# Designing an antibody against DNA polymerase III subunit delta

The chemical problem here is to cover a largely apolar, helical surface while accommodating the charged side chains and exposed backbone around it. The target is DNA polymerase III subunit delta from Rhodobacterales, possibly just one domain of it, and the binder is an antibody Fv. All structures and binding outcomes here are computed predictions, and none has been measured.

Target sequence: MLDILTYIAGIDRPKLLVKAARIGADTYHRDRHLPRLLRSAGAPKSALSLLKLAEIEADLNTQRVAKDATYSVTRHVAVLSAIVGEARLMQAAARE

Starting design: VH: EVQLVESGGGLVKPGGSLKLSCAASGFTFSDASMSWVRQSPEKRLEWVAEVFMDGSITYYPDTLTGRFTISRDNAKNTLYLEMTSLRSEDTAMYYCASDENMRYYWGQGTLVTVSA VL: DIVMTQSPSSLAVSVGEKVTMSCRSSQSLLSWLLDLNSLAWFQQKPGQSPKMLIYWASTRLSGVPDRFTGSGSGTDFTLTISSVQAEDLAVYYCKQHYRGSTFGGGTKLEIK

Here is the predicted structure of the unmutated complex.
């Protein structure tokens, strides 16, 4: 079934980038980080937040592959870290 | 209480078209990814279409791309499957399924029979 | 293109017995990003629509009894029923959700 977690699970990125994102997820705090990453006043529900983050991540990956001068590895890691963090929160909520 | 009610199935000749509907209630439809799954008379299950909660992304198996179209109307809490160029191998029970934040629901299905 | 193979195709057990059934995929279902396996288990009782029991290989859905356990990683997955009940008579399907969706052929569980 195609849910947002299934879509996210299929994202294939370089090992170093994924490792950095998973480490960054350990210190991810959605109330502090998510509004800045989404440029929003609040923190949307996890599913909607993941959809928005996935759109941003896809654009960053296009920039990375194209070697675009505006590409920021720091921003890419931050967005991927938020994706992993939000996915972990969804997993935790589902176990309740 | 959650309900998914499929409709629009029936008997159709090869080459024909049908549009299935799934009326949803009891959950926040706009927070749910939606899908159509079919089961053949031989009891084989096959995923036929999926759509994200806001309609922005759709997926189909390669063999059905171009013949089946999934869509959703979040204002009406309704999921659709438009099927064209129907073949006898499309005969199946068609189920509507939802995933609302890892809460999974299935309808009872609507039967589509494609026969000369 | 991911092929799902289930075994055995059928089995019969008595109430109270332990049942194990297997599901293999033609390629790994493990996400590096999420460290999750995109594998689900479904139960279909006679005359009913399928019901999801387990998602992400091992996460039981709400209302699914504790006797149902999903395990495995990568390409090899197992559904275990620790003490079979009469109401567990069903066909059990695995499904990958890593690239599109593909169901296995099913394992039919009969009660002696």
């Amino acid at each position: 079934m195609l849910d947002i977690l299934t879509y996210i699970a299929g994202i294939d990125r370089p090992k170093l980038l994924v490792k950095a994102a998973r480490i960054g997820a350990d210190t991810y705090h959605r109330d502090r980080h998510l509004p800045r990453l989404l440029r929003s006043a609040g923190a949307p529900k996890s599913a909607l937040s993941l959809l928005k983050l996935a759109e941003i991540e896809a654009d960053l990956n296009t920039q990375r592959v194209a070697k675009d001068a505006t590409y920021s590895v720091t921003r890419h890691v931050a967005v991927l870290s938020a994706i992993v963090g939000e996915a972990r929160l969804m997993q935790a909520a589902a176990r309740e | 209480e959650v309900q998914l009610v499929e409709s629009g199935g029936g008997l159709v000749k090869p080459g024909g078209s049908l549009k299935l509907s799934c009326a949803a209630s009891g959950f926040t439809f706009s927070d749910a990814s939606m899908s159509w799954v079919r089961q053949s008379p031989e009891k084989r299950l096959e995923w036929v279409a999926e759509v994200f909660m806001d309609g922005s992304i759709t997926y189909y198996p390669d063999t059905l791309t171009g013949r089946f179209t999934i869509s959703r109307d979040n204002a009406k809490n309704t999921l659709y499957l438009e099927m064209t160029s129907l073949r006898s191998e499309d005969t199946a029970m068609y189920y509507c399924a939802s995933d609302e934040n890892m809460r999974y629901y299935w309808g009872q299905g609507t039967l589509v029979t494609v026969s000369a | 293109d991911i092929v799902m193979t289930q075994s055995p195709s059928s089995l019969a057990v008595s109430v109270g017995e332990k049942v194990t059934m297997s599901c293999r995929s033609s390629q790994s279902l493990l996400s590096w990003l999420l460290d999750l396996n995109s594998l689900a288990w479904f139960q279909q009782k006679p005359g009913q629509s399928p019901k999801m029991l387990i998602y992400w290989a091992s996460t039981r859905l709400s209302g699914v009894p504790d006797r149902f356990t999903g395990s495995g990683s990568g390409t090899d997955f197992t559904l275990t029923i620790s003490s079979v009940q009469a109401e567990d008579l069903a066909v059990y399907y695995c499904k990958q959700h890593y690239r599109g969706s593909t169901f296995g052929g099913g394992t039919k569980l009969e009660i002696k």

Numbering runs sequentially along each chain rather than following an antibody scheme. Binder residues are marked heavy or light, and unmarked residues belong to the target.

## 1. Heavy S56E/light L36K/light Y98W

Heavy Ser56 grazes Leu51, light Leu36 rests against Gln91, and light Tyr98 skims Ala9 and Gly10. The variant's predicted affinity is lower than that of the best design so far, the starting design.

Light Trp98 sits more firmly on Ala9 and Gly10, but heavy Glu56 finds no stable partner. Light Lys36 lands near Arg95, where repulsion may contribute to the loss.

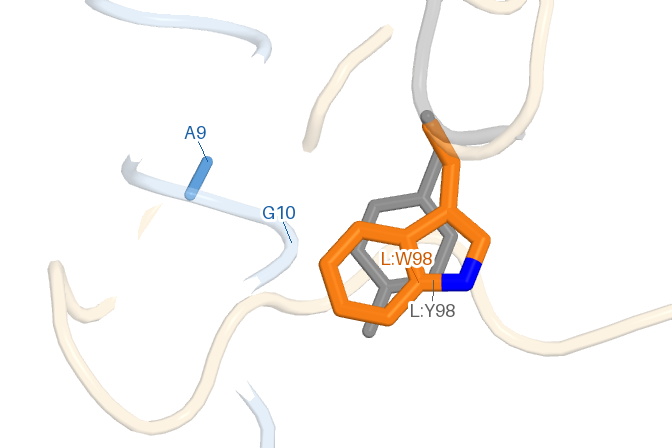
Light Y98W beside Ala9 and Gly10, with the old side chain gray, the new one orange and target residues blue. In every panel, a dashed line is a polar contact in that particular model; some don't hold up in repeat predictions, and the text doesn't count them.

## 2. Light H97Y

Light His97, in CDR-L3, lies against Thr6 and hydrogen-bonds to it. The swap makes the predicted interaction weaker.

Light Tyr97 reaches Leu2 and bonds to Thr6 through backbone, but the pose shifts. Heavy Ser33 and heavy Glu50 lose their bonds to the Leu2 backbone, and the latter nears the like-charged Asp3. The larger ring probably fits this spot poorly.

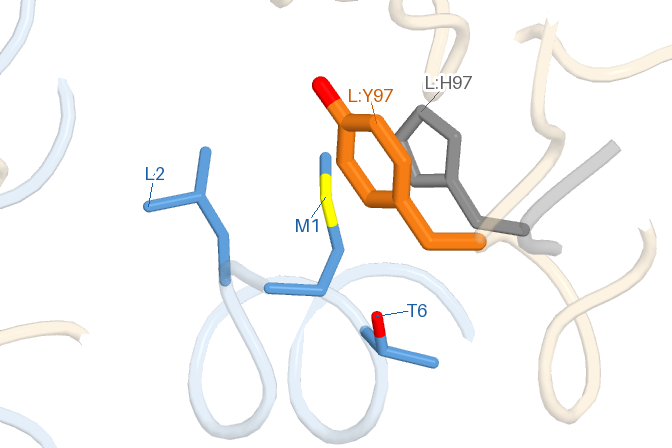
Light H97Y with Met1, Leu2 and Thr6.

## 3. Heavy E50D/light S38N/light R99K

Heavy Glu50 hydrogen-bonds to the backbone of Met1 and Leu2, light Ser38 brushes Ala9, and light Arg99 covers Gly10. The variant is predicted to bind about as well as the best design so far, and is not kept.

In a shifted pose, the shorter heavy Asp50 bonds only to Leu2 and light Lys99 disengages, while light Asn38 settles against Ala9. Gains and losses may cancel.

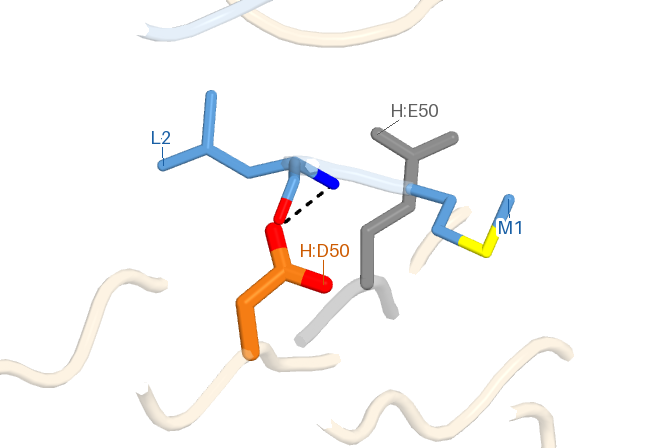
Heavy E50D with Met1 and Leu2.

## 4. Heavy M53I/light W32Y/light H97Y

Heavy Met53 touches Ala47, light Trp32 lies along Lys15, and light His97 bonds to Thr6. With these swaps, the binder is expected to underperform the best design so far.

Heavy Ile53 moves to Leu48 and light Tyr32 adds Val18, but light Tyr97 nearly loses Thr6. Light Asp35 also loses its salt bridge to Arg22. H97Y is a plausible culprit, given trial 2.

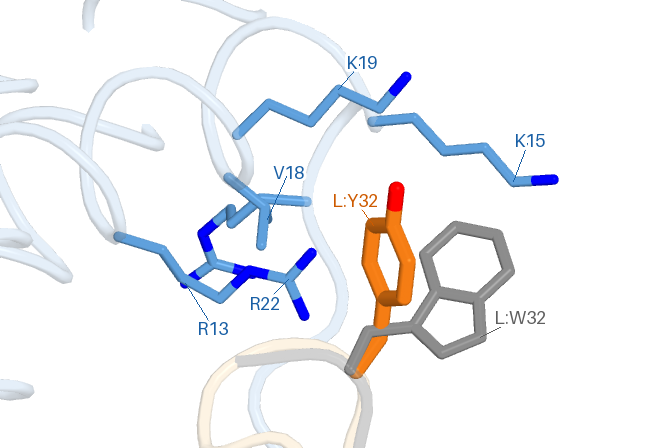
Light W32Y with Lys15, Val18 and Arg22.

## 5. Heavy D99A/light L34V/light S38L

Heavy Asp99 contacts Met1 and the like-charged Asp3. In CDR-L1, light Leu34 spans Ile8, Ala9 and Ala87, while light Ser38 skims Ala9. The modelled hold on the target becomes looser.

Heavy Ala99 removes the charge conflict and light Leu38 meets Ala9, but light Val34 retains only Ala9. Valine is probably too short to bridge the helices, and light Tyr55 also loses its bonds to Asp3 and Thr6.

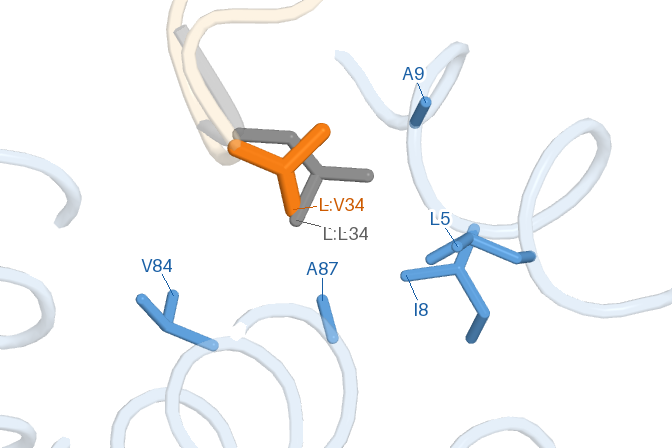
Light L34V with Ile8, Ala9 and Ala87.

## 6. Heavy F52W/heavy Y59K/light L36Q

In CDR-H2, heavy Phe52 nestles among Leu2, Ile4, Tyr7 and Leu51, and heavy Tyr59 covers Leu2 and Tyr7. Light Leu36 touches Gln91. These swaps seem to hurt predicted binding.

Light Gln36 hydrogen-bonds to Gln91, but heavy Trp52 loses Leu2 and heavy Lys59 makes no lasting contact. Uncovering apolar surface likely costs more than the new bond returns.

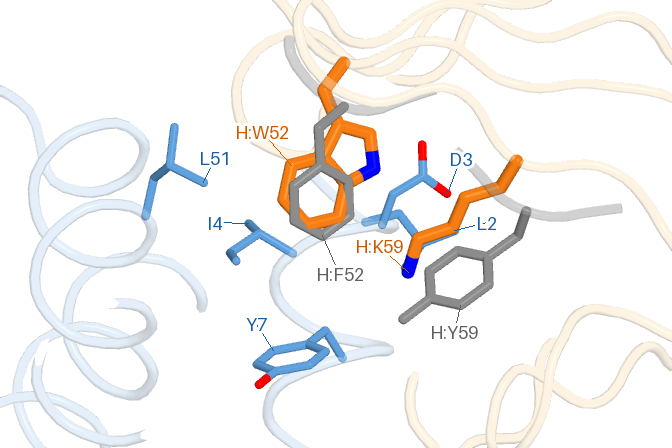
Heavy F52W/Y59K with Leu2, Ile4, Tyr7 and Leu51.

## 7. Heavy F52L/heavy M102L/light L33W

Heavy Phe52 occupies the patch around Ile4, heavy Met102 touches Ala94, and light Leu33 fits against Ile11, Leu80 and Val84. Predicted affinity is far lower than for the best design so far.

Heavy Leu52 only grazes its patch, though heavy Leu102 adds Met90. Light Trp33 trades Ile11 and Leu80 for Ile8, Val18 and Ile83. Its bulk may displace the binder, since light Tyr55 loses its bonds to Asp3 and Thr6.

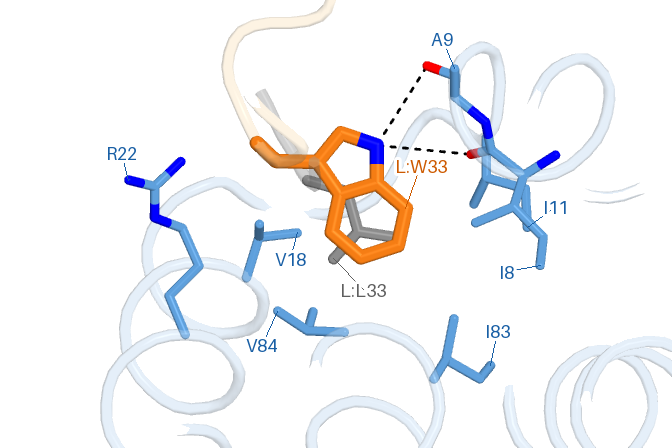
Light L33W with Ile8, Val18, Ile83 and Val84.

## 8. Heavy F52L/light D35E/light H97Y

Heavy Phe52 covers its apolar patch, light Asp35 pairs with Arg22, and light His97 bonds to Thr6. Together the swaps weaken the computed interaction.

Light Glu35 preserves the salt bridge, and heavy Leu52 contacts Leu2, Asp3 and Ile4. Light Tyr97 touches Met1 and Thr6 without a hydrogen bond. Because H97Y is unfavorable alone, the leucine need not be responsible.

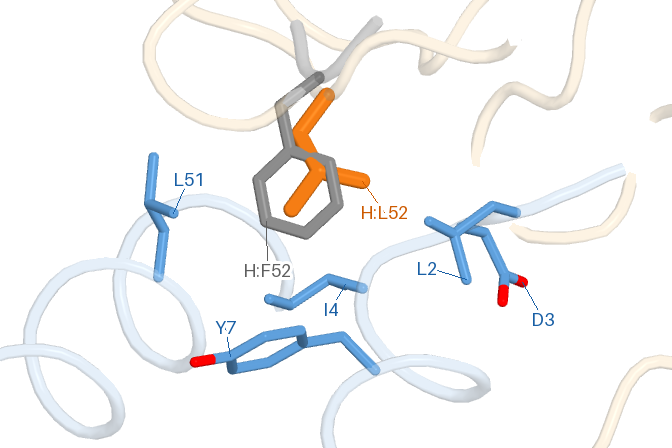
Heavy F52L with Leu2, Asp3, Ile4, Tyr7 and Leu51.

## 9. Heavy N101F/light L34R/light S38M

Heavy Asn101 skims Ala47 and Met90, light Leu34 bridges Ile8, Ala9 and Ala87, and light Ser38 brushes Ala9. The variant is predicted to bind far worse.

Heavy Phe101 engages Ala47 and Met90, and light Met38 reaches Thr6 and Ala9. Light Arg34, however, leaves the apolar surface and merely grazes Arg22. A charge probably suits that surface badly.

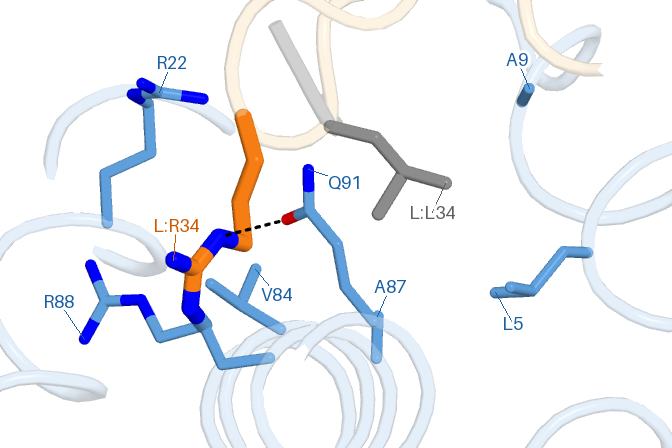
Light L34R with Ala9, Arg22, Val84 and Ala87.

## 10. Heavy E50I/light W32Q/light R99Q

Heavy Glu50 bonds to the backbone of Met1 and Leu2, light Trp32 lies along Lys15, and light Arg99 covers Gly10. This variant is expected to track the best design so far closely, and is not kept.

Heavy Ile50 retains only apolar contact with Leu2, light Gln32 keeps a backbone bond to Arg22, and light Gln99 lets go. The lost contacts appear dispensable, or are offset by new ones to Leu51 and Met90.

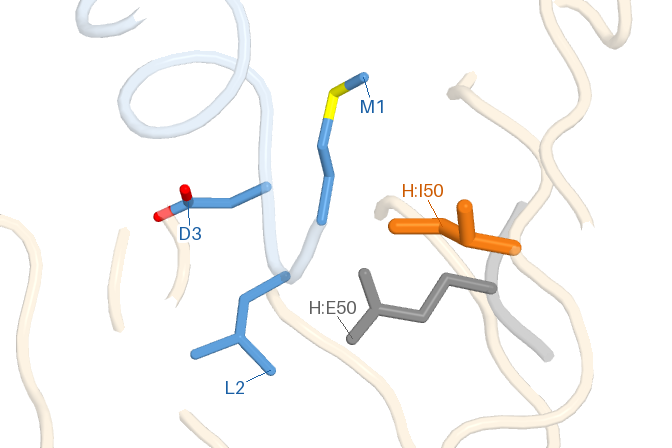
Heavy E50I with Met1, Leu2 and Asp3.

## 11. Heavy S33G/heavy M53F/light W32E

Heavy Ser33 bonds to the Leu2 backbone, heavy Met53 touches Ala47, and light Trp32 contacts Lys15 and, through backbone, Arg22. The modelled hold is tighter, and this becomes the best design so far.

Heavy Phe53 covers Leu51 as well as Ala47, while heavy Gly33 gives up the hydrogen bond. Light Glu32 makes little contact, and the backbone bond to Arg22 passes to light Leu33. Wider apolar coverage and an acid near basic residues could both help, but neither is isolated.

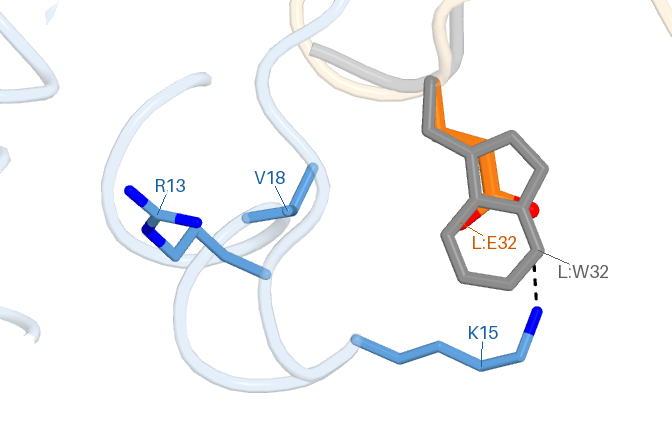
Light W32E with Arg13, Lys15 and Val18.

## 12. Light L34M

Light Leu34 now contacts Ile8, Ala9, Val84 and Ala87. The change appears to hurt predicted binding.

Light Met34 keeps Ile8 and Ala9 but loses Val84 and Ala87. Since methionine is also apolar, leucine's branched shape probably matters.

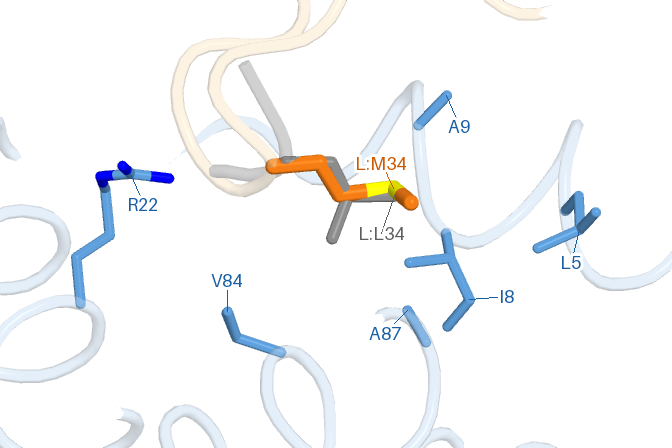
Light L34M with Ile8, Ala9, Val84 and Ala87.

## 13. Heavy A97Y/light D35S/light H97L

Heavy Ala97 grazes Met1, light Asp35 now only brushes Arg22, and light His97 bonds to Thr6. Computed affinity is lower than for the best design so far.

Heavy Tyr97 meets Met1 and light Ser35 hydrogen-bonds to Arg22. Light Leu97 touches Met1 and Thr6, but its side chain cannot hydrogen-bond, which may explain the decline.

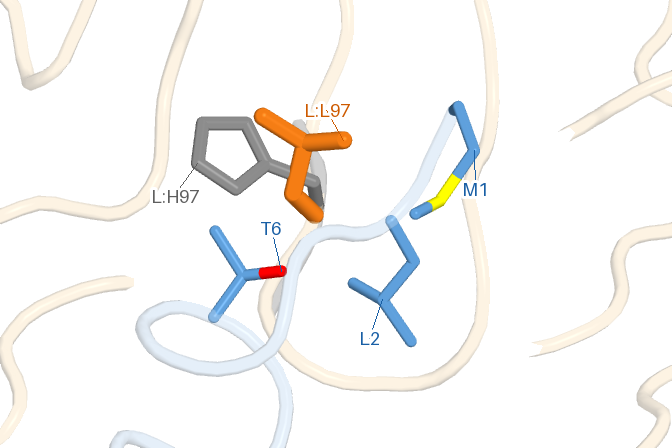
Light H97L with Met1, Leu2 and Thr6.

## 14. Light S38Q

Light Ser38 makes only slight contact with Ala9. The swap strengthens the predicted interaction and is carried forward.

Light Gln38 rests against Ala9. Elsewhere, heavy Asn101 meets Ala94, light Tyr55 bonds to that residue's backbone, and light Trp56 reaches Arg95. Better seating against the target's C-terminal end may be the benefit. Asparagine, leucine and methionine also reach Ala9 here, in combinations that bring no predicted gain.

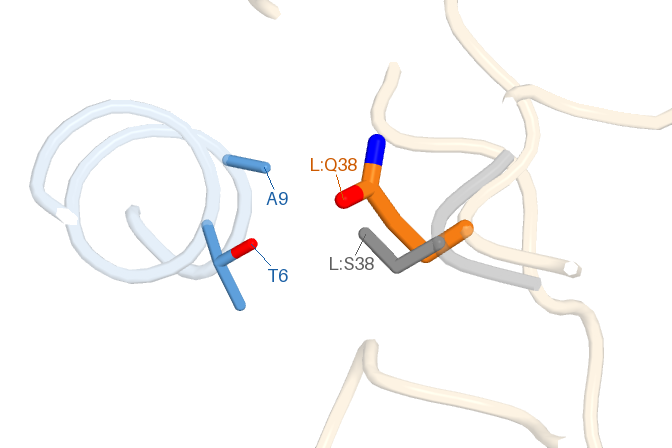
Light S38Q with Thr6 and Ala9.

## 15. Heavy F52G/light L34S/light Y98L

Heavy Phe52 covers Leu2, Ile4, Tyr7 and Leu51, light Leu34 spans Ile8, Ala9 and Ala87, and light Tyr98 lies over Ala9 and Gly10. The variant binds far worse in the prediction.

All three smaller residues lose most or all contact, the pose shifts, and light His97 releases its bond to Thr6. Stripping apolar bulk from both chains is the likely cause.

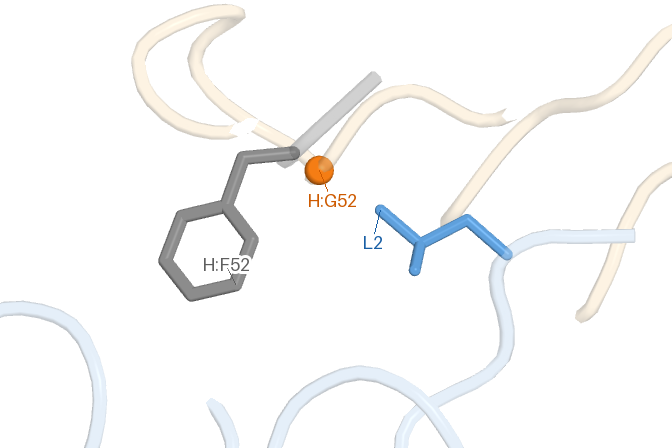
Heavy F52G near Leu2, with the old binder laid onto the new pose.

## 16. Heavy D99N

Heavy Asp99, in CDR-H3, touches Met1 and sits close to the like-charged Asp3. With D99N, the binder is expected to roughly match the best design so far, and the swap is not kept.

Heavy Asn99 keeps both contacts and replaces the repulsion with a hydrogen bond to Asp3. The contacts do not explain why this brings no gain.

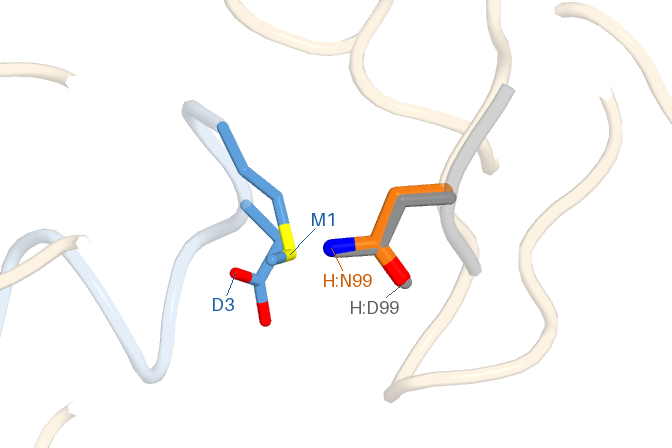
Heavy D99N with Met1 and Asp3.

## 17. Heavy S35A/heavy E50D/light S31E

Heavy Ser35 skims Met1, heavy Glu50 bonds to the backbone of Met1 and Leu2, and light Ser31 bonds to the Ala9 backbone. The modelled hold becomes far looser.

Heavy Ala35 still skims Met1, heavy Asp50 loses it, and the pose shifts. Light Glu31 touches Ala9 without a hydrogen bond. As E50D is tolerated in trial 3, suspicion falls on replacing this hydroxyl donor with a carboxylate.

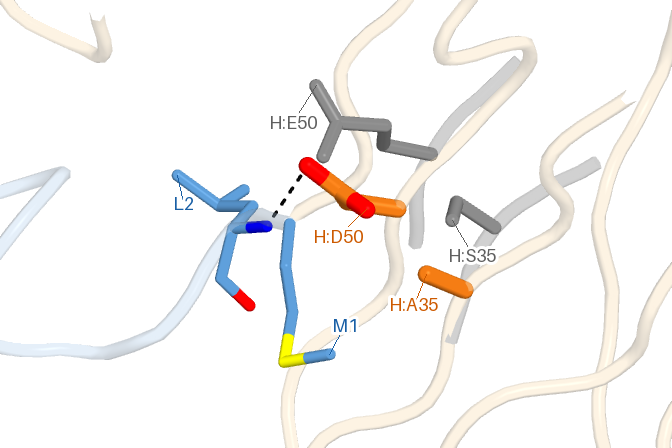
Heavy E50D/S35A with Met1 and Leu2.

## 18. Heavy F52L/light T59N/light S101D

Heavy Phe52 covers Leu2, Ile4, Tyr7 and Leu51, light Thr59 brushes Arg95, and light Ser101 now only grazes Met1. The swaps seem to help predicted binding and are kept.

Heavy Leu52 holds all but Tyr7, and light Asn59 remains peripheral. Light Asp101 hydrogen-bonds to the Met1 backbone, while heavy Met102 and light Met52 close around Met1. Enclosing the N-terminus may drive the gain. F52L also appears in the unfavorable trials 7 and 8, so it may simply be tolerated.

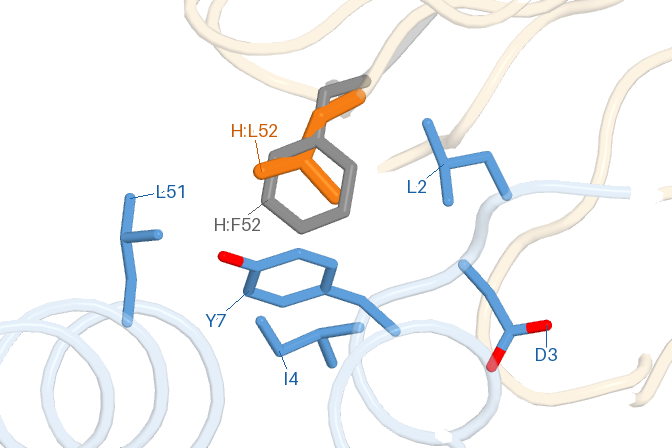
Heavy F52L with Leu2, Ile4, Tyr7 and Leu51.

## The resulting design

The best design overall comes from trial 18 and carries heavy S33G/F52L/M53F and light W32E/S38Q/T59N/S101D. It is predicted to bind far better than the start, with a confidently modelled interface.

Final design: VH: EVQLVESGGGLVKPGGSLKLSCAASGFTFSDAGMSWVRQSPEKRLEWVAEVLFDGSITYYPDTLTGRFTISRDNAKNTLYLEMTSLRSEDTAMYYCASDENMRYYWGQGTLVTVSA VL: DIVMTQSPSSLAVSVGEKVTMSCRSSQSLLSELLDLNQLAWFQQKPGQSPKMLIYWASNRLSGVPDRFTGSGSGTDFTLTISSVQAEDLAVYYCKQHYRGDTFGGGTKLEIK

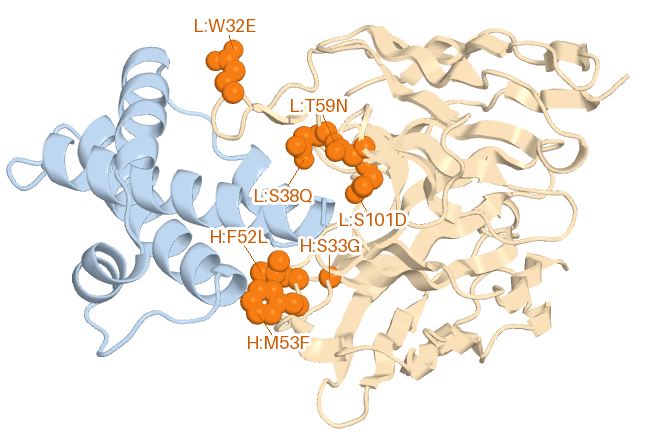
The final complex, with the target pale blue, the binder pale orange and side chains that differ from the start as orange spheres.

## What this target wants

The predictions favor apolar coverage from both chains: leucine or phenylalanine at heavy 52 over Leu2, Ile4 and Leu51, phenylalanine at heavy 53 over Ala47 and Leu51, and tyrosine at heavy 59 against Leu2. Leucines at light 33 and light 34 suit the surface around Ile8, Ile11 and Val84.

Among polar residues, they favor light His97 at Thr6, light Ser31 at the Ala9 backbone and light Gln38 beside Ala9. The final design also places acids at heavy 50 and light 101 against the Met1 backbone, though the former appears replaceable.

The clearest swaps to avoid are light H97Y and light L34M, each unfavorable alone. Combined swaps also argue against small or charged residues at light 34, glycine at heavy 52, tryptophan at light 33, glutamate at light 31 and a positive charge near Arg95.